# Mutations in a minibinder against a Rufibacter STAS/SEC14 domain-containing protein

The target is a STAS/SEC14 domain-containing protein from Rufibacter.

Target sequence: MIIENSEVYYKSTGVTIRYHKGNEMGISIWKSPVSSHEVREAILLVNHSIELFGLTRWLSDVRNIKSFQSKDMQWVIENILPSMLSSTLRKFAVLMDIKQKDGPEVNHLFHQIPDVEHNVQIHTFYDLEEALTWLLEEPTQAQA

Starting binder sequence: MESEEEVAEEVYKALLAVLKEEFGMDEEEAEEEIEKFEEEFPDELAEFIEIELKSKNPIAKRVVVQFIANMLRKYIRKKQ

Computed backbone of the complex, before any changes:
């Protein structure tokens, strides 16, 4: 429903980026194979779409990807992640296939994120409806 | 298709405009700062230029240039 009613922002062979303005939600859907160029281009566009549409919520669907190359993940950590963590983004859901061990590389990325000086809640899910339900809840850290 | 040199020239012009319009530099001052910036981040800039060159999406090309401009803004602000 939310995904079906979202708009396509970018599409390549290995990744589709969608957004739903009403829920302030971005969605990335990944599938193997994906080249380093596709990963880096797509992550730049993820970061840009958050800024462009004022997105507060992100669903990264990695159920159909076998792995990301370590060099690409390191590039993301060094060049893009600081911008995403200082943006309007507040909730980031990683949707993984529990049966695929290659998914842990995406999970490793989020364990390397410093906890200090950002307000992004990051959670891993193995069920789409659970991920969406959690994403639609209000962020818990904005109680002032 | 665009060449790497054409992309680099496009990026250079964008950086020059940022320094002149946002930081109040004259052209010679801006050119000197861009040279220093390029010497500080040669590998990173080469990687971003390659992404721009290989991108077939006009939005992606603009986003890459915007991201390089943000790198420059951070570089200049750290020196101030």
């Amino acid at each position: 429903m939310i995904i079906e009613n979202s708009e396509v922002y970018y599409k390549s062979t290995g990744v589709t980026i969608r957004y739903h303005k009403g829920n302030e939600m971005g969605i990335s859907i990944w599938k193997s194979p994906v080249s380093s160029h596709e990963v880096r281009e797509a992550i730049l566009l993820v970061n840009h779409s958050i800024e462009l549409f004022g997105l507060t919520r992100w669903l990264s669907d990695v159920r159909n990807i076998k792995s990301f190359q370590s060099k690409d993940m390191q590039w993301v950590i060094e060049n893009i992640l600081p911008s995403m963590l200082s943006s309007t983004l507040r909730k980031f859901a990683v949707l993984m296939d529990i049966k695929q061990k290659d998914g842990p590389e995406v999970n490793h990325l989020f364990h390397q994120i410093p906890d200090v000086e950002h307000n992004v809640q990051i959670h891993t899910f193995y069920d789409l409806e659970e991920a969406l339900t959690w994403l639609l809840e209000e962020p818990t850290q904005a109680q002032a | 298709m665009e060449s790497e040199e054409e992309v680099a020239e496009e990026v250079y012009k964008a950086l020059l405009a940022v320094l002149k319009e946002e930081f109040g530099m004259d052209e010679e001052e801006a050119e000197e700062e861009i040279e220093k910036f390029e010497e500080e981040f040669p590998d990173e800039l080469a990687e971003f230029i390659e992404i721009e060159l290989k991108s077939k999406n006009p939005i992606a090309k603009r986003v890459v240039v915007q991201f390089i401009a943000n790198m420059l803004r951070k570089y200049i602000r750290k020196k101030q």

All structures and binding outcomes described here are computational predictions, and none has been measured.

## 1. p.Val63Leu and p.Phe67Val

The variant carrying p.Val63Leu and p.Phe67Val, both in binder helix 4, scores far below the starting design, which remains the parent sequence. Binder Phe67 lies against target Leu44, Asn79 and Ile80, whereas the shorter valine reaches only Asn79. Binder Leu63 keeps target Leu44 and His48 but loses Leu45. Thinner packing over these hydrophobic residues probably contributes.

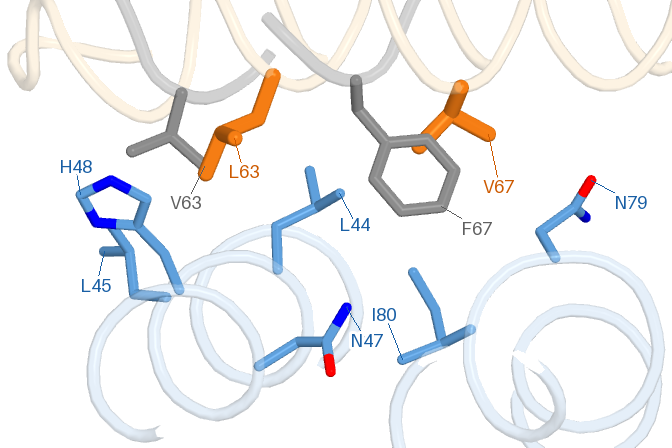
p.Val63Leu and p.Phe67Val near target Leu44, Leu45, His48, Asn79 and Ile80, with old side chains gray, new ones orange and target residues blue. The close-ups each come from a single predicted structure, whose polar contacts are dashed; the text goes by what most predictions agree on, which may be fewer bonds.

## 2. p.Ile51Tyr and p.Asn57Tyr

With p.Ile51Tyr and p.Asn57Tyr, predicted binding is greatly reduced. In the parent sequence, Ile51 of helix 3 nestles among target Arg40, Glu41, Leu44 and Trp75, while loop residue Asn57 meets target Tyr10. The variant cannot be placed reliably. A tyrosine ring may be too bulky for position 51, although either mutation could be responsible.

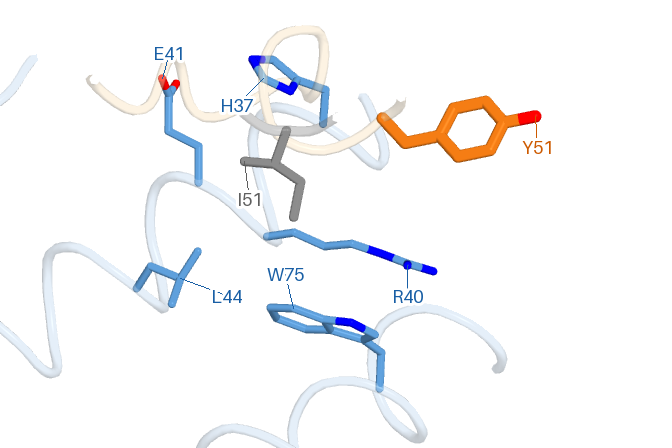
p.Ile51Tyr overlaid on the parent pose, with target Arg40, Glu41, Leu44 and Trp75.

## 3. p.Ile59Leu and p.Ala69Arg

Combining p.Ile59Leu and p.Ala69Arg in helix 4 gives a variant that ranks higher and becomes the parent sequence. Binder Ile59 only grazes target Tyr9 and Leu45, but leucine settles against both, while binder Ala60 loses target Leu45. Branching farther from the backbone may suit this hydrophobic patch. Position 69 makes no persistent target contact with either side chain, so the contacts point to Leu59 without isolating its effect.

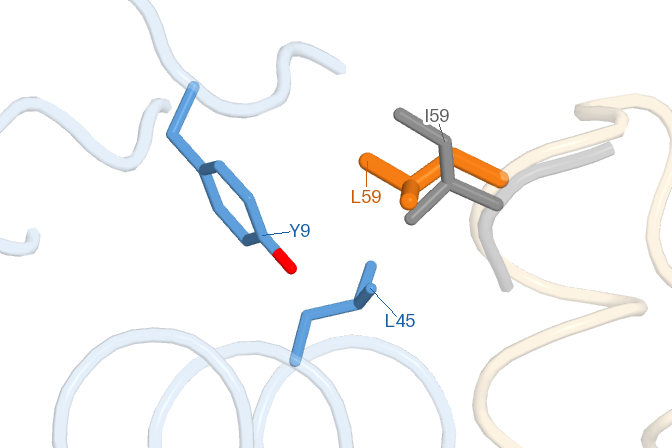
p.Ile59Leu beside target Tyr9 and Leu45.

## 4. p.Asn57Glu and p.Val63Ala

Predicted binding is improved by p.Asn57Glu with p.Val63Ala, and both pass into the parent sequence. Binder Glu57 meets target Tyr10 as asparagine does, and Ala63 gives up target Leu44 while keeping Leu45 and His48. Binder Leu59 gains target Tyr10, Ala60 regains target Leu45, and binder Glu47 now rests against target Trp75. The small alanine may let helix 4 sit more snugly, though Glu57 could also contribute.

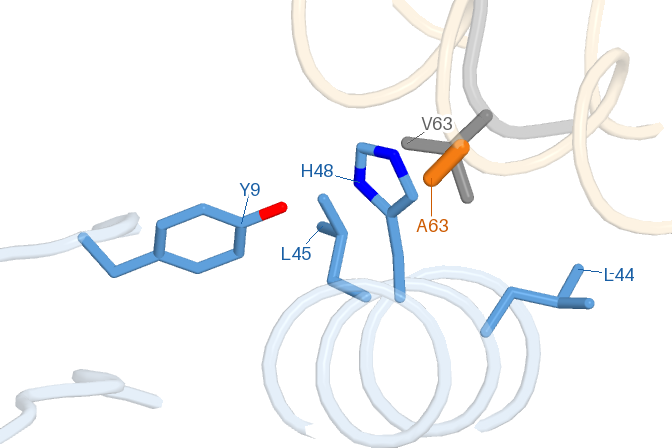
p.Val63Ala with target Tyr9, Leu44, Leu45 and His48.

## 5. p.Glu44Arg and p.Ala63Gln

The pair p.Glu44Arg and p.Ala63Gln ranks much lower than the parent sequence. Binder Glu44, in helix 3, scarcely reaches target Asn79, whereas arginine hydrogen-bonds to it and forms a salt bridge with target Glu78. However, binder Gln63 loses target Leu45, and binder Leu59 and Gln66 lose target Tyr10 and His48, respectively. The longer glutamine may unseat helix 4, outweighing the new polar bonds.

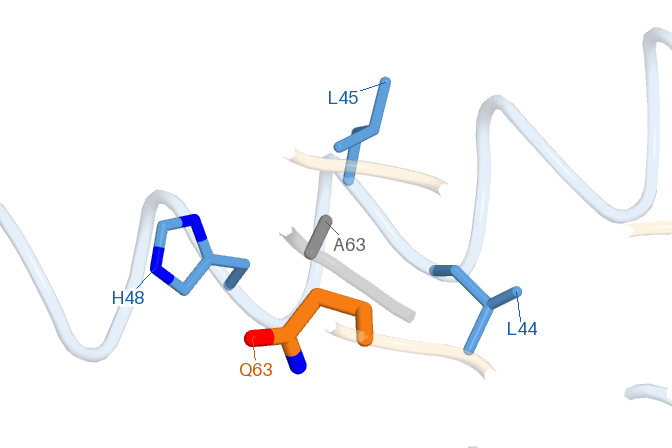
p.Ala63Gln near target Leu44, Leu45 and His48.

## 6. p.Val64Glu and p.Phe67Ser

Introducing p.Val64Glu and p.Phe67Ser sharply reduces predicted binding. In the parent sequence, Val64 skims target Leu44, and Phe67 covers target Leu44, Asn47 and Ile80. No dependable binding arrangement emerges for the variant, plausibly because it removes an aromatic ring and places a charge beside a hydrophobic surface.

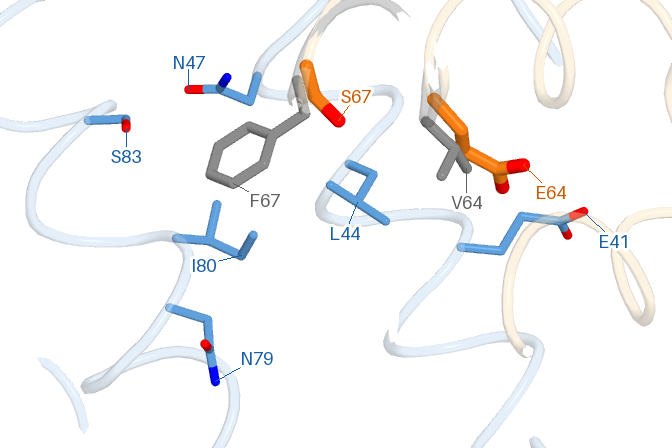
p.Phe67Ser and p.Val64Glu overlaid on the parent pose, with target Glu41, Leu44, Asn47 and Ile80.

## 7. p.Glu47Ala and p.Phe67Trp

Together, p.Glu47Ala and p.Phe67Trp score far below the parent sequence. Binder Glu47, in helix 3, forms a salt bridge with target Arg40 and a hydrogen bond to Trp75; alanine makes neither and only brushes Trp75. Binder Trp67 keeps the contacts of phenylalanine and adds target Ser83. The lost polar bonds are the more evident explanation, but the larger ring may also fit poorly.

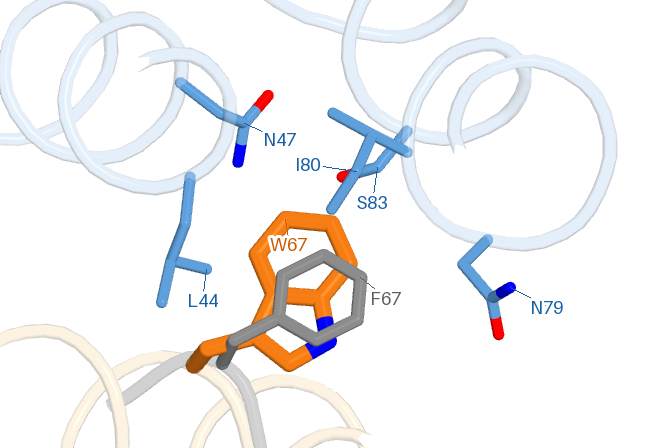
p.Phe67Trp with target Leu44, Asn47, Ile80 and Ser83.

## 8. p.Glu47Tyr and p.Ala60Lys

A much lower rank follows p.Glu47Tyr and p.Ala60Lys. The modelled complex is too uncertain to assign new contacts. Tyrosine lacks the charge that pairs binder Glu47 with target Arg40, and lysine may crowd the spot where Ala60, in helix 4, meets target Glu41 and Leu45, despite its complementary charge.

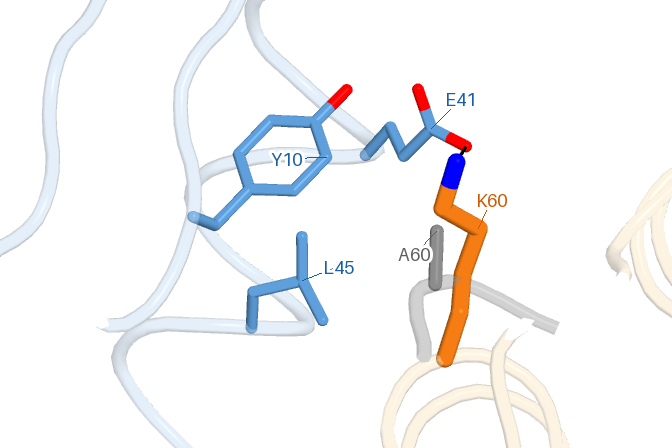
p.Ala60Lys near target Tyr10, Glu41 and Leu45.

## 9. p.Ile51Thr and p.Gln66Asn

The variant with p.Ile51Thr and p.Gln66Asn ranks far lower than the parent sequence. Binder Ile51 contacts target Glu41, Leu44 and Trp75, but threonine makes only a glancing contact with target His37. Asn66, in helix 4, retains target His48 and the hydrogen bond to target Glu51. The binder shifts, and its Glu47 loses target Arg40 and Trp75, with binder Glu44 taking over the salt bridge. This suggests that isoleucine's hydrophobic bulk helps position helix 3.

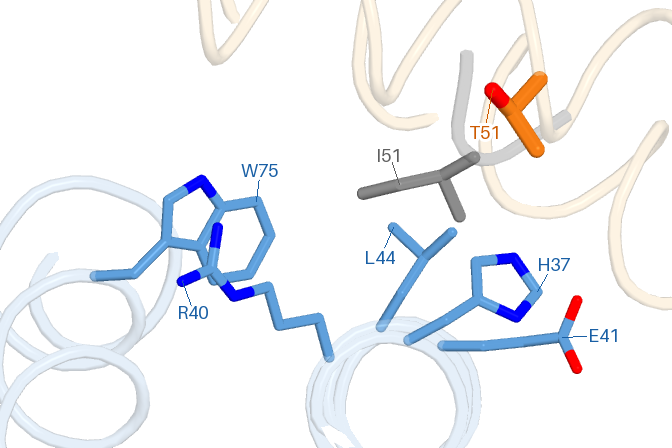
p.Ile51Thr with target His37, Arg40, Glu41, Leu44 and Trp75.

## 10. p.Glu47Asp and p.Ser55Thr

Predicted binding is reduced with p.Glu47Asp and p.Ser55Thr. Binder Asp47 keeps the negative charge but loses the bonds to target Arg40 and Trp75, probably because it is one methylene shorter. In the binder loop, Thr55 preserves serine's hydrogen bond to target Glu41 and adds packing against it. Reach therefore appears to matter at position 47, as well as charge.

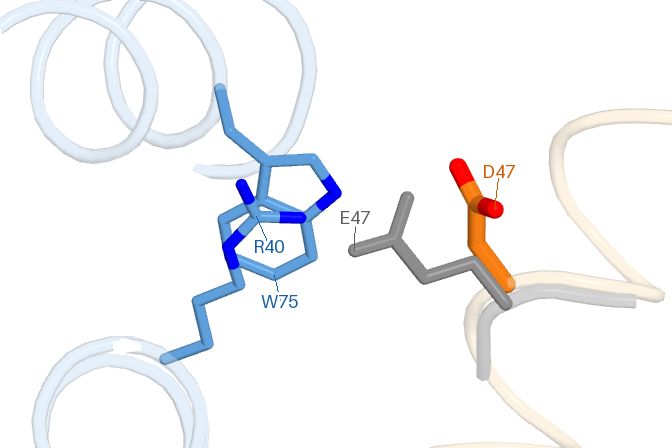
p.Glu47Asp beside target Arg40 and Trp75.

## 11. p.Leu59Met and p.Phe67Met

With p.Leu59Met and p.Phe67Met, the binder scores far below the parent sequence. Its Met59 matches leucine's contacts with target Tyr9, Tyr10 and Leu45, but Met67 holds only target Leu44, losing Asn47 and Ile80. A flexible hydrophobic chain seems a poor substitute for the broad, rigid ring.

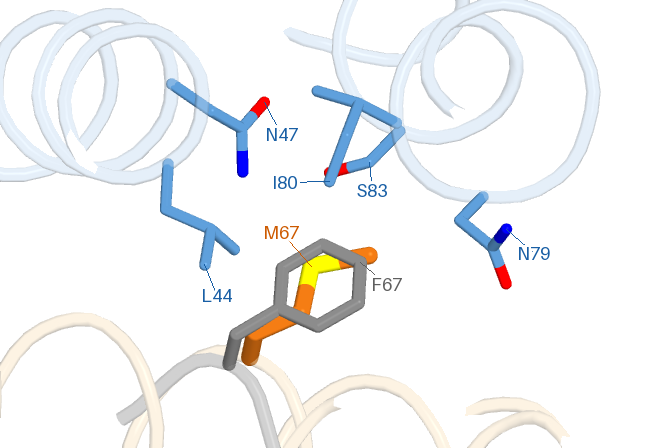
p.Phe67Met with target Leu44, Asn47 and Ile80.

## 12. p.Glu47Tyr and p.Lys56Leu

Pairing p.Glu47Tyr with p.Lys56Leu greatly reduces predicted binding. Binder Tyr47 leans against target Arg40 and Trp75 without glutamate's salt bridge or hydrogen bond, and binder Ile51 loses target Glu41 and Trp75. In the loop, leucine gives up the marginal contact of Lys56 with target Glu41. Aromatic packing apparently cannot replace the polar bonds at position 47, though the loop mutation may share the cost.

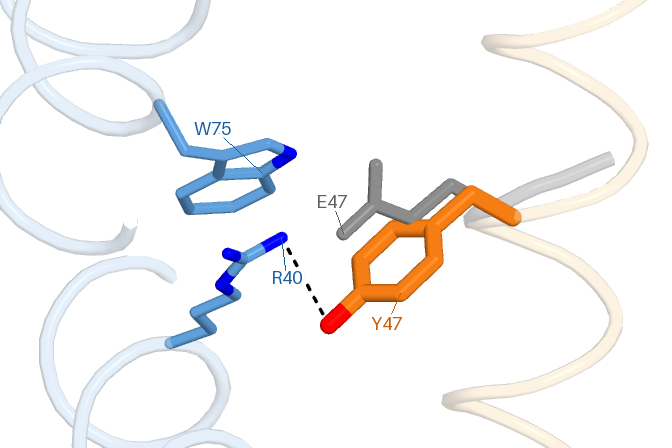
p.Glu47Tyr beside target Arg40 and Trp75.

## 13. p.Glu57Met and p.Ala60Met

The combination of p.Glu57Met and p.Ala60Met ranks much lower than the parent sequence. Both binder positions keep their target partners, Tyr10 for Met57 and Glu41 and Leu45 for Met60, while binder Ala63 loses target Leu45. Extra bulk at position 60 may lift helix 4, but the contacts do little to explain so large a drop.

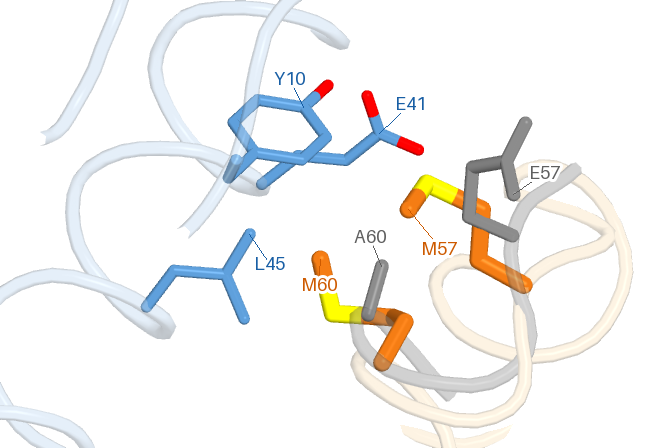
p.Ala60Met and p.Glu57Met with target Tyr10, Glu41 and Leu45.

## 14. p.Ala63Val and p.Phe67Leu

Making p.Ala63Val and p.Phe67Leu yields a variant that scores far below the parent sequence. Its position on the target is unresolved. Valine restores the starting bulk opposite target Leu45 and His48, while leucine may be too small to span target Leu44, Asn47 and Ile80 as binder Phe67 does.

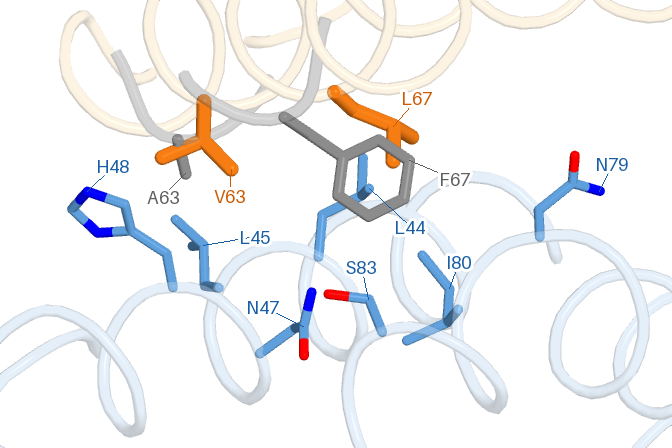
p.Phe67Leu and p.Ala63Val with target Leu44, Leu45, Asn47, His48 and Ile80.

## 15. p.Ala63Leu and p.Gln66His

For p.Ala63Leu with p.Gln66His, predicted binding is strongly reduced. Again the binder has no well-defined placement. Leucine may overfill the space Ala63 occupies beside target Leu45 and His48, and histidine may not reproduce the hydrogen bond from binder Gln66 to target Glu51.

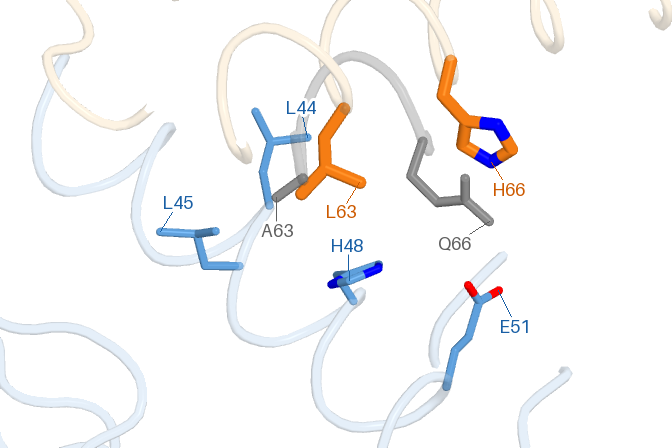
p.Ala63Leu and p.Gln66His near target Leu44, Leu45, His48 and Glu51.

## 16. p.Lys54Pro and p.Ala60Glu

The variant bearing p.Lys54Pro and p.Ala60Glu ranks far lower than the parent sequence. No reliable complex is predicted. Proline could distort the end of helix 3, where binder Lys54 meets target His37, and Glu60 would bring bulk and a like charge next to target Glu41.

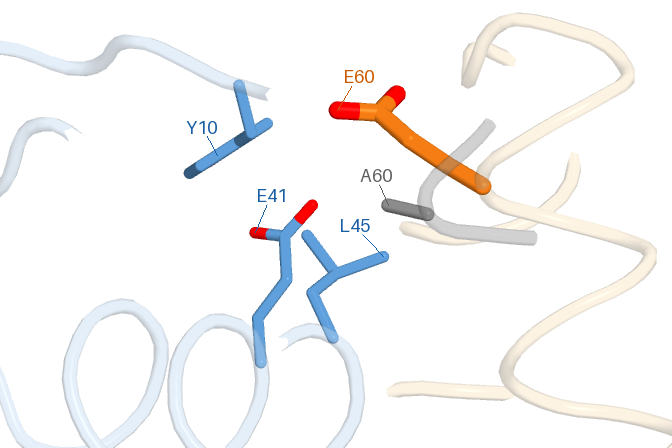
p.Ala60Glu near target Tyr10, Glu41 and Leu45.

## Final design and target preferences

Variant 4 is the best overall, carrying p.Asn57Glu, p.Ile59Leu, p.Val63Ala and p.Ala69Arg. It scores far above the starting design, and its interface is predicted with confidence.

Final binder sequence: MESEEEVAEEVYKALLAVLKEEFGMDEEEAEEEIEKFEEEFPDELAEFIEIELKSKEPLAKRAVVQFIRNMLRKYIRKKQ

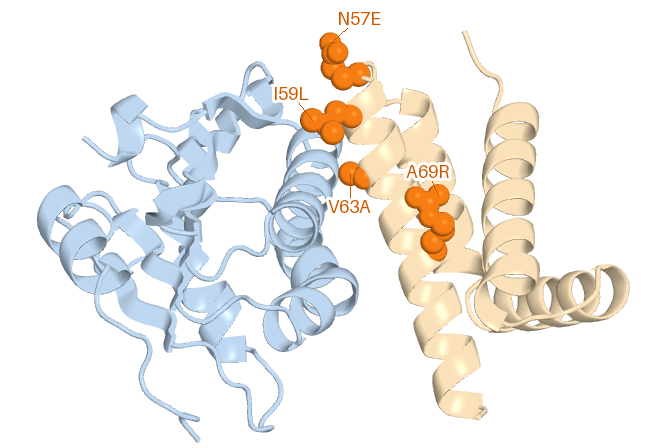
The final complex, with the target pale blue, the binder pale orange and side chains that differ from the start as orange spheres.

On binder helix 3, the predictions favor a glutamate at position 47 to reach target Arg40 and Trp75, with hydrophobic Phe48 and Ile51 covering target Leu44 and Trp75. On helix 4, they favor leucine at 59 against target Tyr9, Tyr10 and Leu45, small alanines at 60 and 63 over target Leu45, and phenylalanine at 67 across target Leu44, Asn47 and Ile80. Polar binder residues complete the interface: Lys54 meets target His37, Glu57 meets target Tyr10, Ser55 hydrogen-bonds to target Glu41, and Gln66 and Asn70 hydrogen-bond to target Glu51.

The predictions disfavor enlarging binder positions 60 or 63, shortening or neutralizing Glu47, placing a bulky ring or small polar residue at 51, and replacing Phe67. Because every variant carries two mutations, these preferences are inferred from contacts and recurring patterns.